Scientist: The target is an anti-sigma-factor antagonist from Kosmotoga, or possibly one domain of it: MIKELVIDQDRFTASSCSELLSTIEKLTDFDILALNMKNVQLIDSSGVATLLILRRKLEFKGKRLVILSPTPNVKRVFMIMGINKVLEIVDNLSEVSDNREKK

The starting nanobody, numbered sequentially along its chain, is: QVKLQQSGGGLVQPGGSLRLSCAASESNFTFMMYGWYRQAPGNQRELVATIYNNDDTLYADSVKGRFTISRDNAKNTVYLQMNNLEPGDTAVYYCNLWAFPRYTPLEYYWGQGTQVTVSS

Predicted structure:
Amino acid sequence: MIKELVIDQDRFTASSCSELLSTIEKLTDFDILALNMKNVQLIDSSGVATLLILRRKLEFKGKRLVILSPTPNVKRVFMIMGINKVLEIVDNLSEVSDNREKK
Amino acid sequence: QVKLQQSGGGLVQPGGSLRLSCAASESNFTFMMYGWYRQAPGNQRELVATIYNNDDTLYADSVKGRFTISRDNAKNTVYLQMNNLEPGDTAVYYCNLWAFPRYTPLEYYWGQGTQVTVSS
Repeated sequence: MIKELVIDQDRFTASSCSELLSTIEKLTDFDILALNMKNVQLIDSSGVATLLILRRKLEFKGKRLVILSPTPNVKRVFMIMGINKVLEIVDNLSEVSDNREKK
Repeated sequence: QVKLQQSGGGLVQPGGSLRLSCAASESNFTFMMYGWYRQAPGNQRELVATIYNNDDTLYADSVKGRFTISRDNAKNTVYLQMNNLEPGDTAVYYCNLWAFPRYTPLEYYWGQGTQVTVSS
């Protein structure tokens, strides 16, 4: 079951992160969290670190994190920082397969 | 390129203790997240403990209160102290590192694995 959460802020930085983590902690009944980042124009190193931490938090619960629809600017940051090697990044939900890899 | 060298496994009785070590060849990172994973025969690899940044830690529920992850920055080494071991803890344990060097991109590494056997 895929749960989509839209990030409504144009900047995903340290101040965004605690609110996001609190919101996600309350979510139930999903196997895959899709963070829709279509509105995010800027991400800094603190924002990236938060995504990595979130991936590990979900992994402890047997759940997957997917980054959905990042903007060109955010995609460029992801590629430069190499986080596409450890985060699943897609342009649309049809690219997500269920129960692939079991972790 | 960083290399992760593991040591410290072995055979132990139920209720016993072991300390696993994972030494990194370098430590000049702006962000680092170590993890200990384990894999028993026939099972998928399971994350059991993570330490990152300012020594913040997370644990799987199955090991909370029994396992402690820590690190020694002077030795570039992360540890997993495993107390009150149970037969269900028998597995190959792997350390893992996700790190940003001073000059991006992200690097990720796995140790070679070490066997922990808790005999009944």

Colleague: All the structures and binding effects here come from computation, not measurement.

Scientist: I'm worried that changing the binder's Tyr103 to Ser might wreck binding. Should I be?

Colleague: No, it is predicted to enhance it, and this design becomes the baseline. Position 103 lies in CDR3, and neither side chain keeps a steady contact with the target. A small polar residue may suit the loop better than an aromatic ring, but the contacts don't explain the gain.

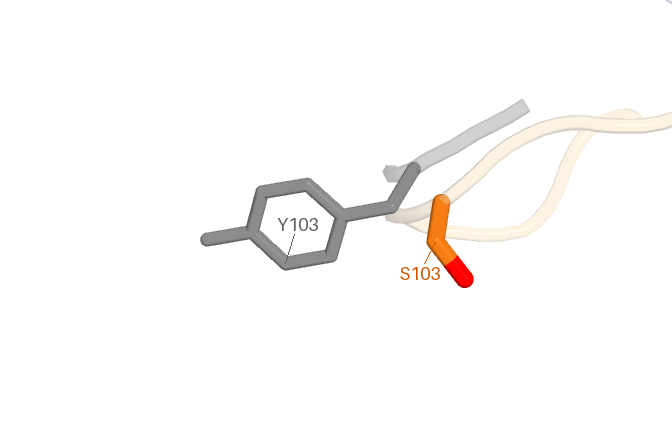
Tyr103 to Ser, with the old side chain in gray and the new in orange; target residues, blue in these close-ups, are too distant to appear here. In every panel, a dashed line is a polar contact in that particular model; the text follows the consensus of the predictions, so the two can differ.

Scientist: Can you tell me how binding shifts, if at all, with Tyr52 to Asn?

Colleague: The prediction shifts sharply downward, so we keep the baseline. Tyr52, in CDR2, rests against the target's Ile53. With Asn there is no reliable model of the complex, so I can only infer that a short amide fails to replace the ring's broad contact with that hydrophobic side chain.

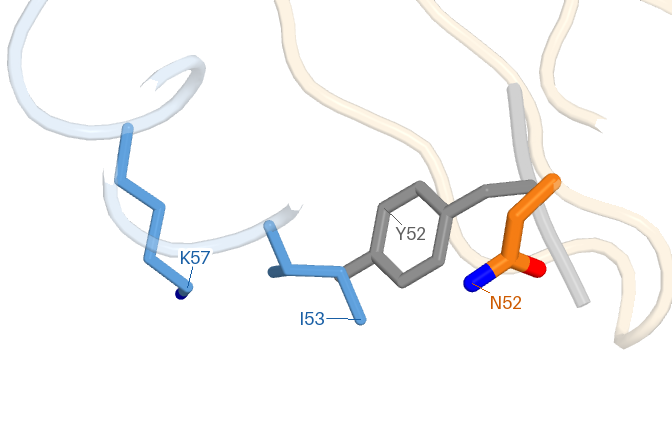
Tyr52 to Asn, overlaid on the earlier design's pose, with target Ile53 and Lys57.

Scientist: What happens when Tyr34 to Met is combined with Tyr59 to Leu?

Colleague: Predicted binding falls a long way, and the pair is dropped. Tyr34 in CDR1 only grazes target Arg56, and Tyr59 in CDR2 only grazes target Phe60, yet the variant has no dependable placement on the target. These rings may support the nanobody's own structure, though I can't say which substitution is responsible.

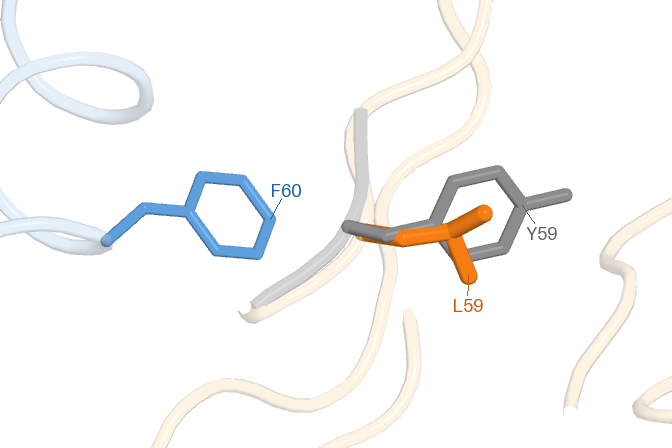
Tyr59 to Leu, overlaid on the earlier design's pose, with target Phe60.

Scientist: Could Leu106 to Val cost the binder some of its grip?

Colleague: Yes, the modelled grip loosens greatly, and Leu stays. This CDR3 residue makes a backbone-to-backbone hydrogen bond with target Met81, while its side chain lies against target Ile83 and Val86. Val is shorter and might reach that hydrophobic patch less well. The variant's binding arrangement is too uncertain to confirm that.

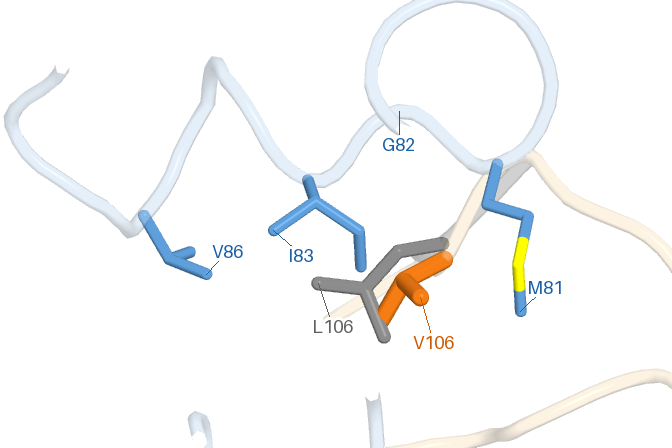
Leu106 to Val, overlaid on the earlier design's pose, with target Met81, Gly82, Ile83 and Val86.

Scientist: Should I worry that Leu58 to Asp will spoil binding?

Colleague: No, binding is expected to improve, and this is the new baseline. Leu58 in CDR2 touches target Lys57 and Phe60. Asp keeps the Phe60 contact and forms a salt bridge with Lys57, so pairing with that positive charge probably accounts for the gain.

The rest of the interface adjusts too. The binder's Thr50 and Tyr52 settle against target Arg56 as Trp98 leaves it. Binder Tyr108 trades target Lys85 for Val86, and binder Ala60 loses touch with target Phe60.

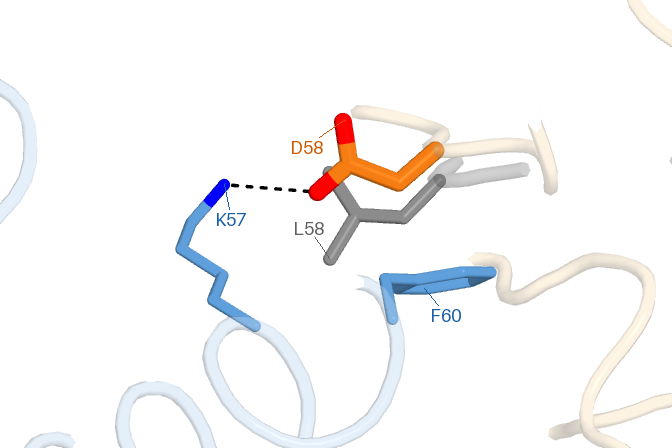
Leu58 to Asp, with target Lys57 and Phe60.

Scientist: Which way, if any, does Tyr52 to Arg shift binding?

Colleague: Far downward in the prediction, so Tyr stays. Its ring now lies against both Ile53 and Arg56 of the target, whereas the Arg variant yields no trustworthy complex. Arg would bring positive charge close to target Arg56 and Lys57. Since neutral Asn also fares badly, losing the ring may be the shared problem.

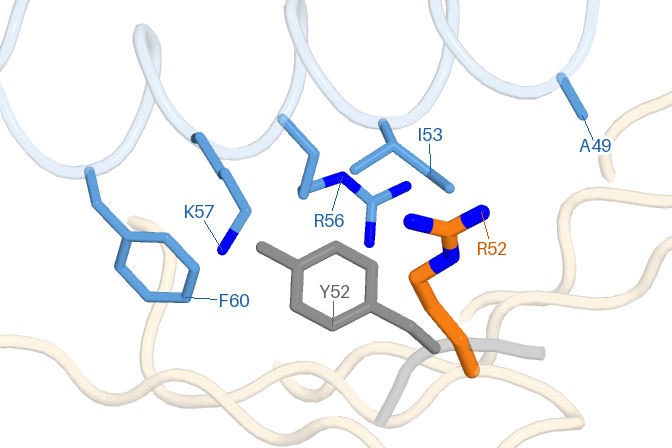
Tyr52 to Arg, overlaid on the earlier design's pose, with target Ala49, Ile53, Arg56, Lys57 and Phe60.

Scientist: What becomes of binding with Met32 to Asn plus Pro101 to Ser?

Colleague: It is predicted to go up, and both substitutions join the baseline. Neither position 32 in CDR1 nor position 101 in CDR3 contacts the target steadily, before or after. Their neighbors do change: binder Phe31 gains target Ile53 and binder Phe100 gains target Ser45, while binder Thr104 leaves target Ile80 and Met81. The loops may seat their aromatic rings better, but neither substitution can be credited alone.

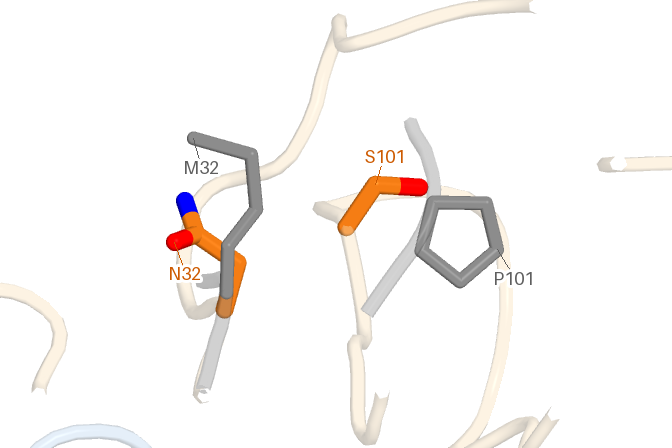
Met32 to Asn and Pro101 to Ser, with no target residue near enough to be drawn.

Scientist: Could Gly35 to Arg, together with Phe100 to Ser, weaken the grip?

Colleague: Yes, the computed grip is much weaker, and neither is kept. Gly35 in CDR1 just brushes target Arg56, while Phe100 in CDR3 covers target Ser45, Leu52 and Met81. No convincing complex emerges for the variant. Crowding a large positive side chain beside Arg56 could hurt, as could removing a ring from a largely hydrophobic patch, and this design can't separate the two.

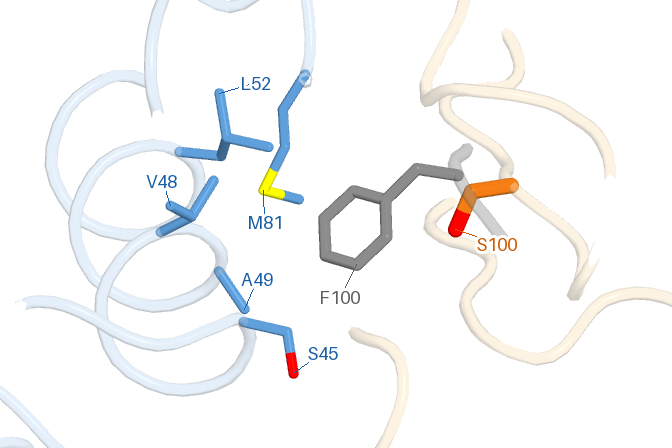
Phe100 to Ser, overlaid on the earlier design's pose, with target Ser45, Val48, Ala49, Leu52 and Met81.

Scientist: I'm uneasy that Met33 to Ile might damage binding. Is there reason to be?

Colleague: No, it seems to leave predicted binding about the same, so the baseline keeps Met. In CDR1, Met33 lies across target Leu52, Ile53 and Arg56. Ile loses Arg56 but retains Leu52 and Ile53, which suggests that covering those hydrophobic side chains is this position's main job.

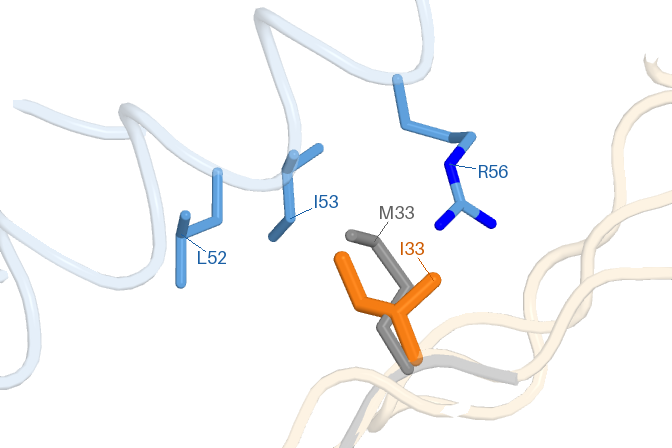
Met33 to Ile, with target Leu52, Ile53 and Arg56.

Scientist: Can you tell me whether binding shifts with Thr50 to Trp and Phe100 to Ile?

Colleague: It shifts steeply downward in the model, and the pair is left out. Thr50 in CDR2 hydrogen bonds to target Arg56. Trp still touches Arg56 and Phe60 but loses that bond. At position 100, Ile keeps target Met81 and gives up Ser45 and Leu52.

Target Arg56 also loses its hydrogen bond with binder Asn96 and its contact with Met33, gaining a bond with Tyr37 and contact with Trp98 instead. Tyr37 no longer rests on target Glu59. Either the rearranged polar network or the reduced hydrophobic cover could explain the drop.

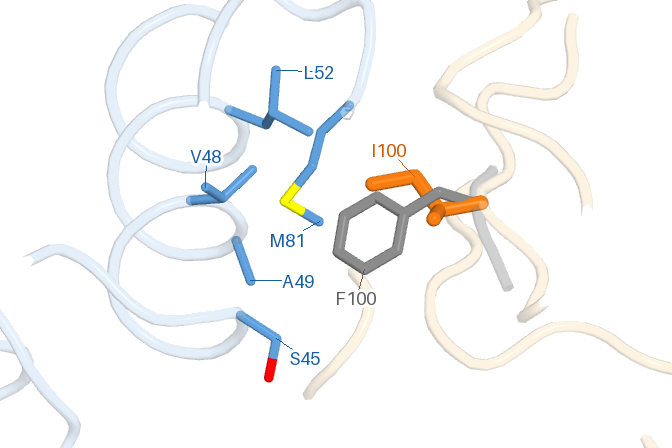
Phe100 to Ile, with target Ser45, Val48, Ala49, Leu52 and Met81.

Scientist: What happens to binding in the Tyr108 to Glu variant?

Colleague: It is expected to stay roughly put, and the baseline is unchanged. Tyr108 in CDR3 leans on target Lys85 and Val86. Glu makes no lasting contact, even though its charge could in principle pair with Lys85. The ring's contacts therefore look dispensable in this design.

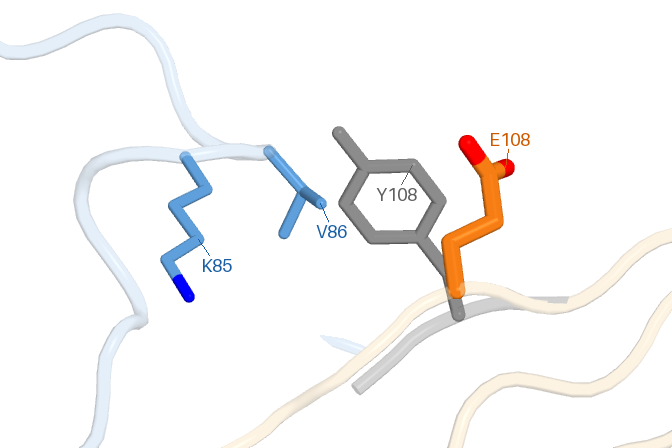
Tyr108 to Glu, with target Lys85 and Val86.

Scientist: Could Leu106 to Val cost any grip when it is made on the present baseline?

Colleague: No, this time the predicted grip stays about as before, though Leu is retained. Leu106 now touches target Leu52 as well as Ile83 and Val86. Val keeps Leu52 and the backbone hydrogen bond to Met81, losing Ile83 and Val86.

The same substitution caused a large predicted drop before positions 32, 58 and 101 changed. Perhaps the interface now tolerates a shorter side chain, but the contacts don't settle why. An outcome on one baseline need not transfer to another.

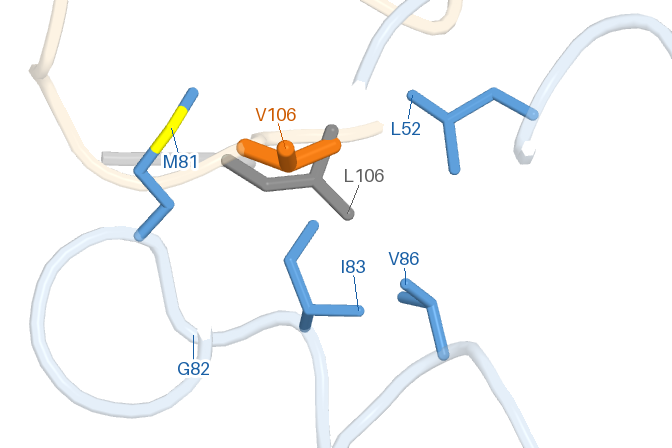
Leu106 to Val, with target Leu52, Met81, Gly82, Ile83 and Val86.

Scientist: I'm concerned that Phe100 to Gln might undermine binding. Should I be?

Colleague: Yes, binding is predicted to worsen greatly, so Phe stays. Where the ring spans target Ser45, Leu52 and Met81, Gln only skims Met81. Binder Phe31 also loses target Ile53, Trp98 loses Arg55, and Pro105 loses Met81. This substitution isolates position 100 and suggests that its large hydrophobic ring helps seat the surrounding loops. That fits the paired designs containing Ser or Ile here, too.

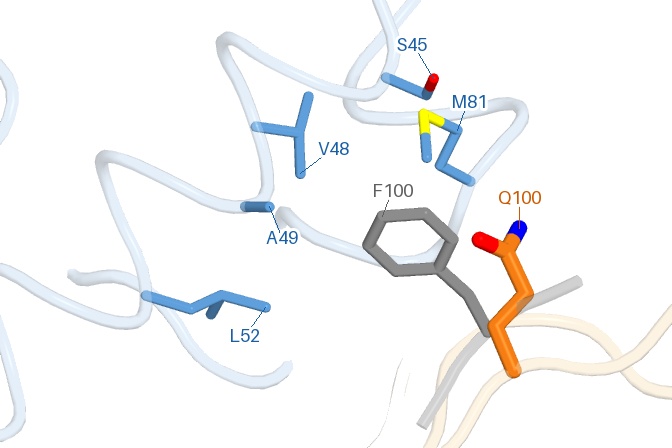
Phe100 to Gln, with target Ser45, Val48, Ala49, Leu52 and Met81.

Scientist: How does binding shift, if it does, with Met33 to Asp?

Colleague: The prediction moves a long way down, and Met remains. Asp hardly reaches target Leu52, Ile53 or Arg56, all of which Met contacts, and it makes no salt bridge with the arginine. Binder Thr50 loses its hydrogen bond to Arg56, Phe31 loses Ile53, and Tyr37 stops resting on Glu59. Since Ile is tolerated here, the position appears to need a hydrophobic side chain, despite the positive charge nearby.

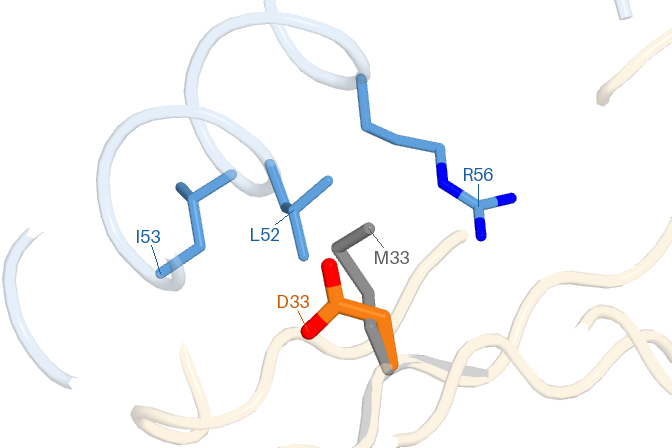
Met33 to Asp, with target Leu52, Ile53 and Arg56.

Scientist: What does Phe31 to Gln do to binding?

Colleague: Computed binding drops heavily, so we keep Phe. This CDR1 ring sits on target Ala49, Leu52 and Ile53, a nonpolar face of a helix. Gln manages only a glancing touch on Ala49, and binder Leu106 loses target Leu52 as well. A flexible polar side chain is probably a poor cover for that surface.

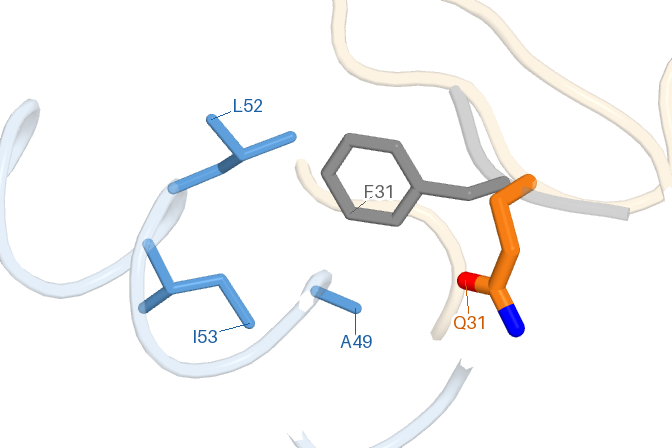
Phe31 to Gln, with target Ala49, Leu52 and Ile53.

Scientist: Could Tyr34 to Ile with Tyr59 to Pro loosen the binder's hold?

Colleague: Yes, the modelled hold loosens severely, and both tyrosines stay. They make only marginal contact with target Arg56 and Phe60, respectively, and the variant can't be placed with any certainty. As with the earlier pair at these positions, the contacts don't explain the loss. A structural role is plausible, and Pro can disrupt a strand, but neither position is isolated.

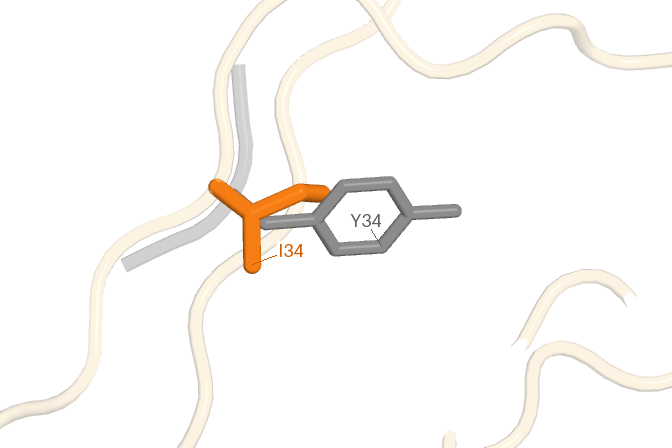
Tyr34 to Ile, overlaid on the earlier design's pose, with no target residue near enough to be drawn.

Scientist: Should I be worried about binding with Gly35 to Met?

Colleague: Yes, it is predicted to become far worse, and Gly is kept. Met presses against target Arg56, which Gly scarcely touches. Arg56 gains a hydrogen bond with binder Tyr37 and contact with Trp98, but loses its bonds to Thr50 and Asn96. Glycine probably leaves the room Arg56 needs to reach those partners, which would also fit the earlier design with Arg at position 35.

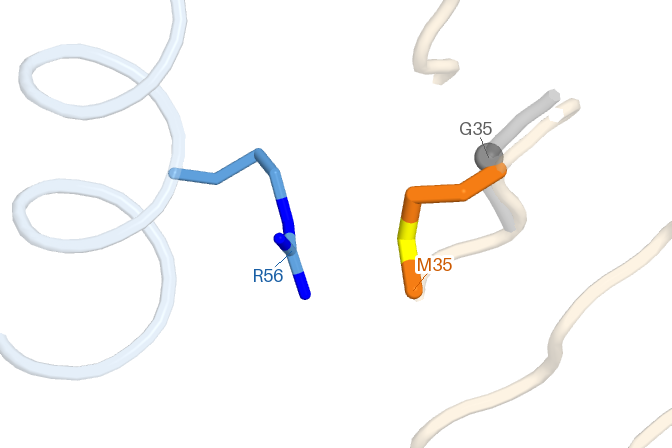
Gly35 to Met, with target Arg56.

Scientist: Can you tell me how binding shifts, if at all, with Tyr59 to Phe and Asn96 to Arg?

Colleague: It shifts downward in the prediction, and the baseline stands. Phe59 grazes target Phe60 just as Tyr does. In CDR3, Asn96 hydrogen bonds to target Arg56, whereas Arg96 loses that bond and merely brushes target Lys103. Replacing a partner of Arg56 with a like charge is the likelier cause, though the two substitutions aren't separated.

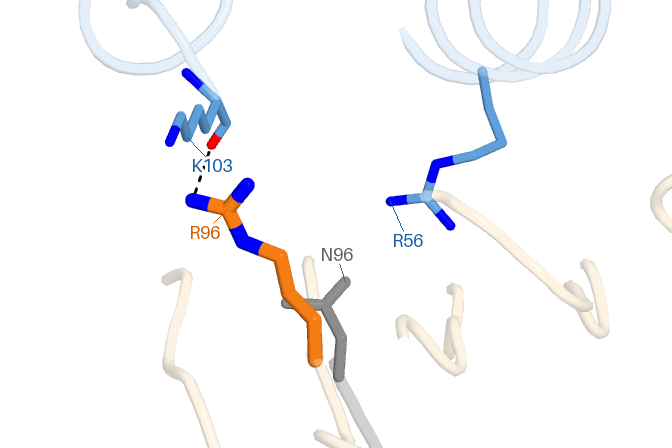
Asn96 to Arg, with target Arg56 and Lys103.

Scientist: Which design comes out best overall?

Colleague: The one carrying Met32 to Asn, Leu58 to Asp, Pro101 to Ser and Tyr103 to Ser. It is predicted to bind far better than the starting nanobody, with a confidently modelled interface. Its sequence is: QVKLQQSGGGLVQPGGSLRLSCAASESNFTFNMYGWYRQAPGNQRELVATIYNNDDTDYADSVKGRFTISRDNAKNTVYLQMNNLEPGDTAVYYCNLWAFSRSTPLEYYWGQGTQVTVSS

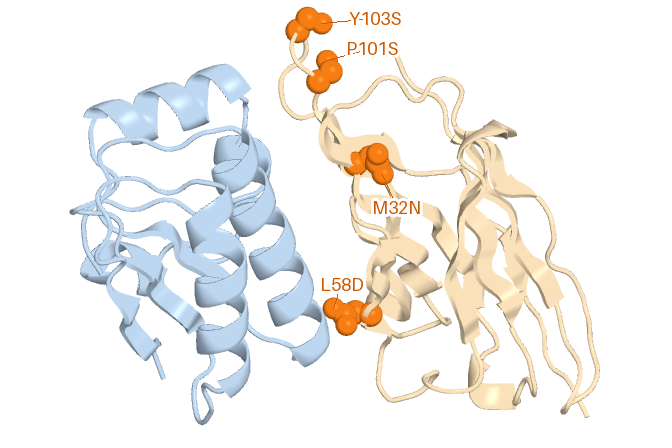
The whole final complex, with the target in pale blue, the binder in pale orange and the side chains that differ from the start as orange spheres.

Scientist: So what does this target want from a binder?

Colleague: The predictions favor hydrophobic cover over target Ala49, Leu52, Ile53 and Met81. That means Phe at binder positions 31 and 100, Met or Ile at 33, and Tyr at 52. Binder Trp98, Pro105 and Leu106 extend the cover, with Leu106 also bonding to the backbone of target Met81.

Around target Arg56, they favor small hydrogen-bonding partners, the binder's Thr50 and Asn96, with Gly35 leaving space. Binder Asp58 complements target Lys57, while framework residues Tyr37 and Leu47 meet target Glu59 and Phe60. Small polar residues suit binder position 103 and, as a pair, 32 and 101. Position 108 seems forgiving, and 106 accepts Val only on the later baseline.

The predictions argue against polar replacements at binder positions 31, 33, 52 and 100, against replacing Tyr34 and Tyr59 together, and against added bulk or positive charge beside target Arg56.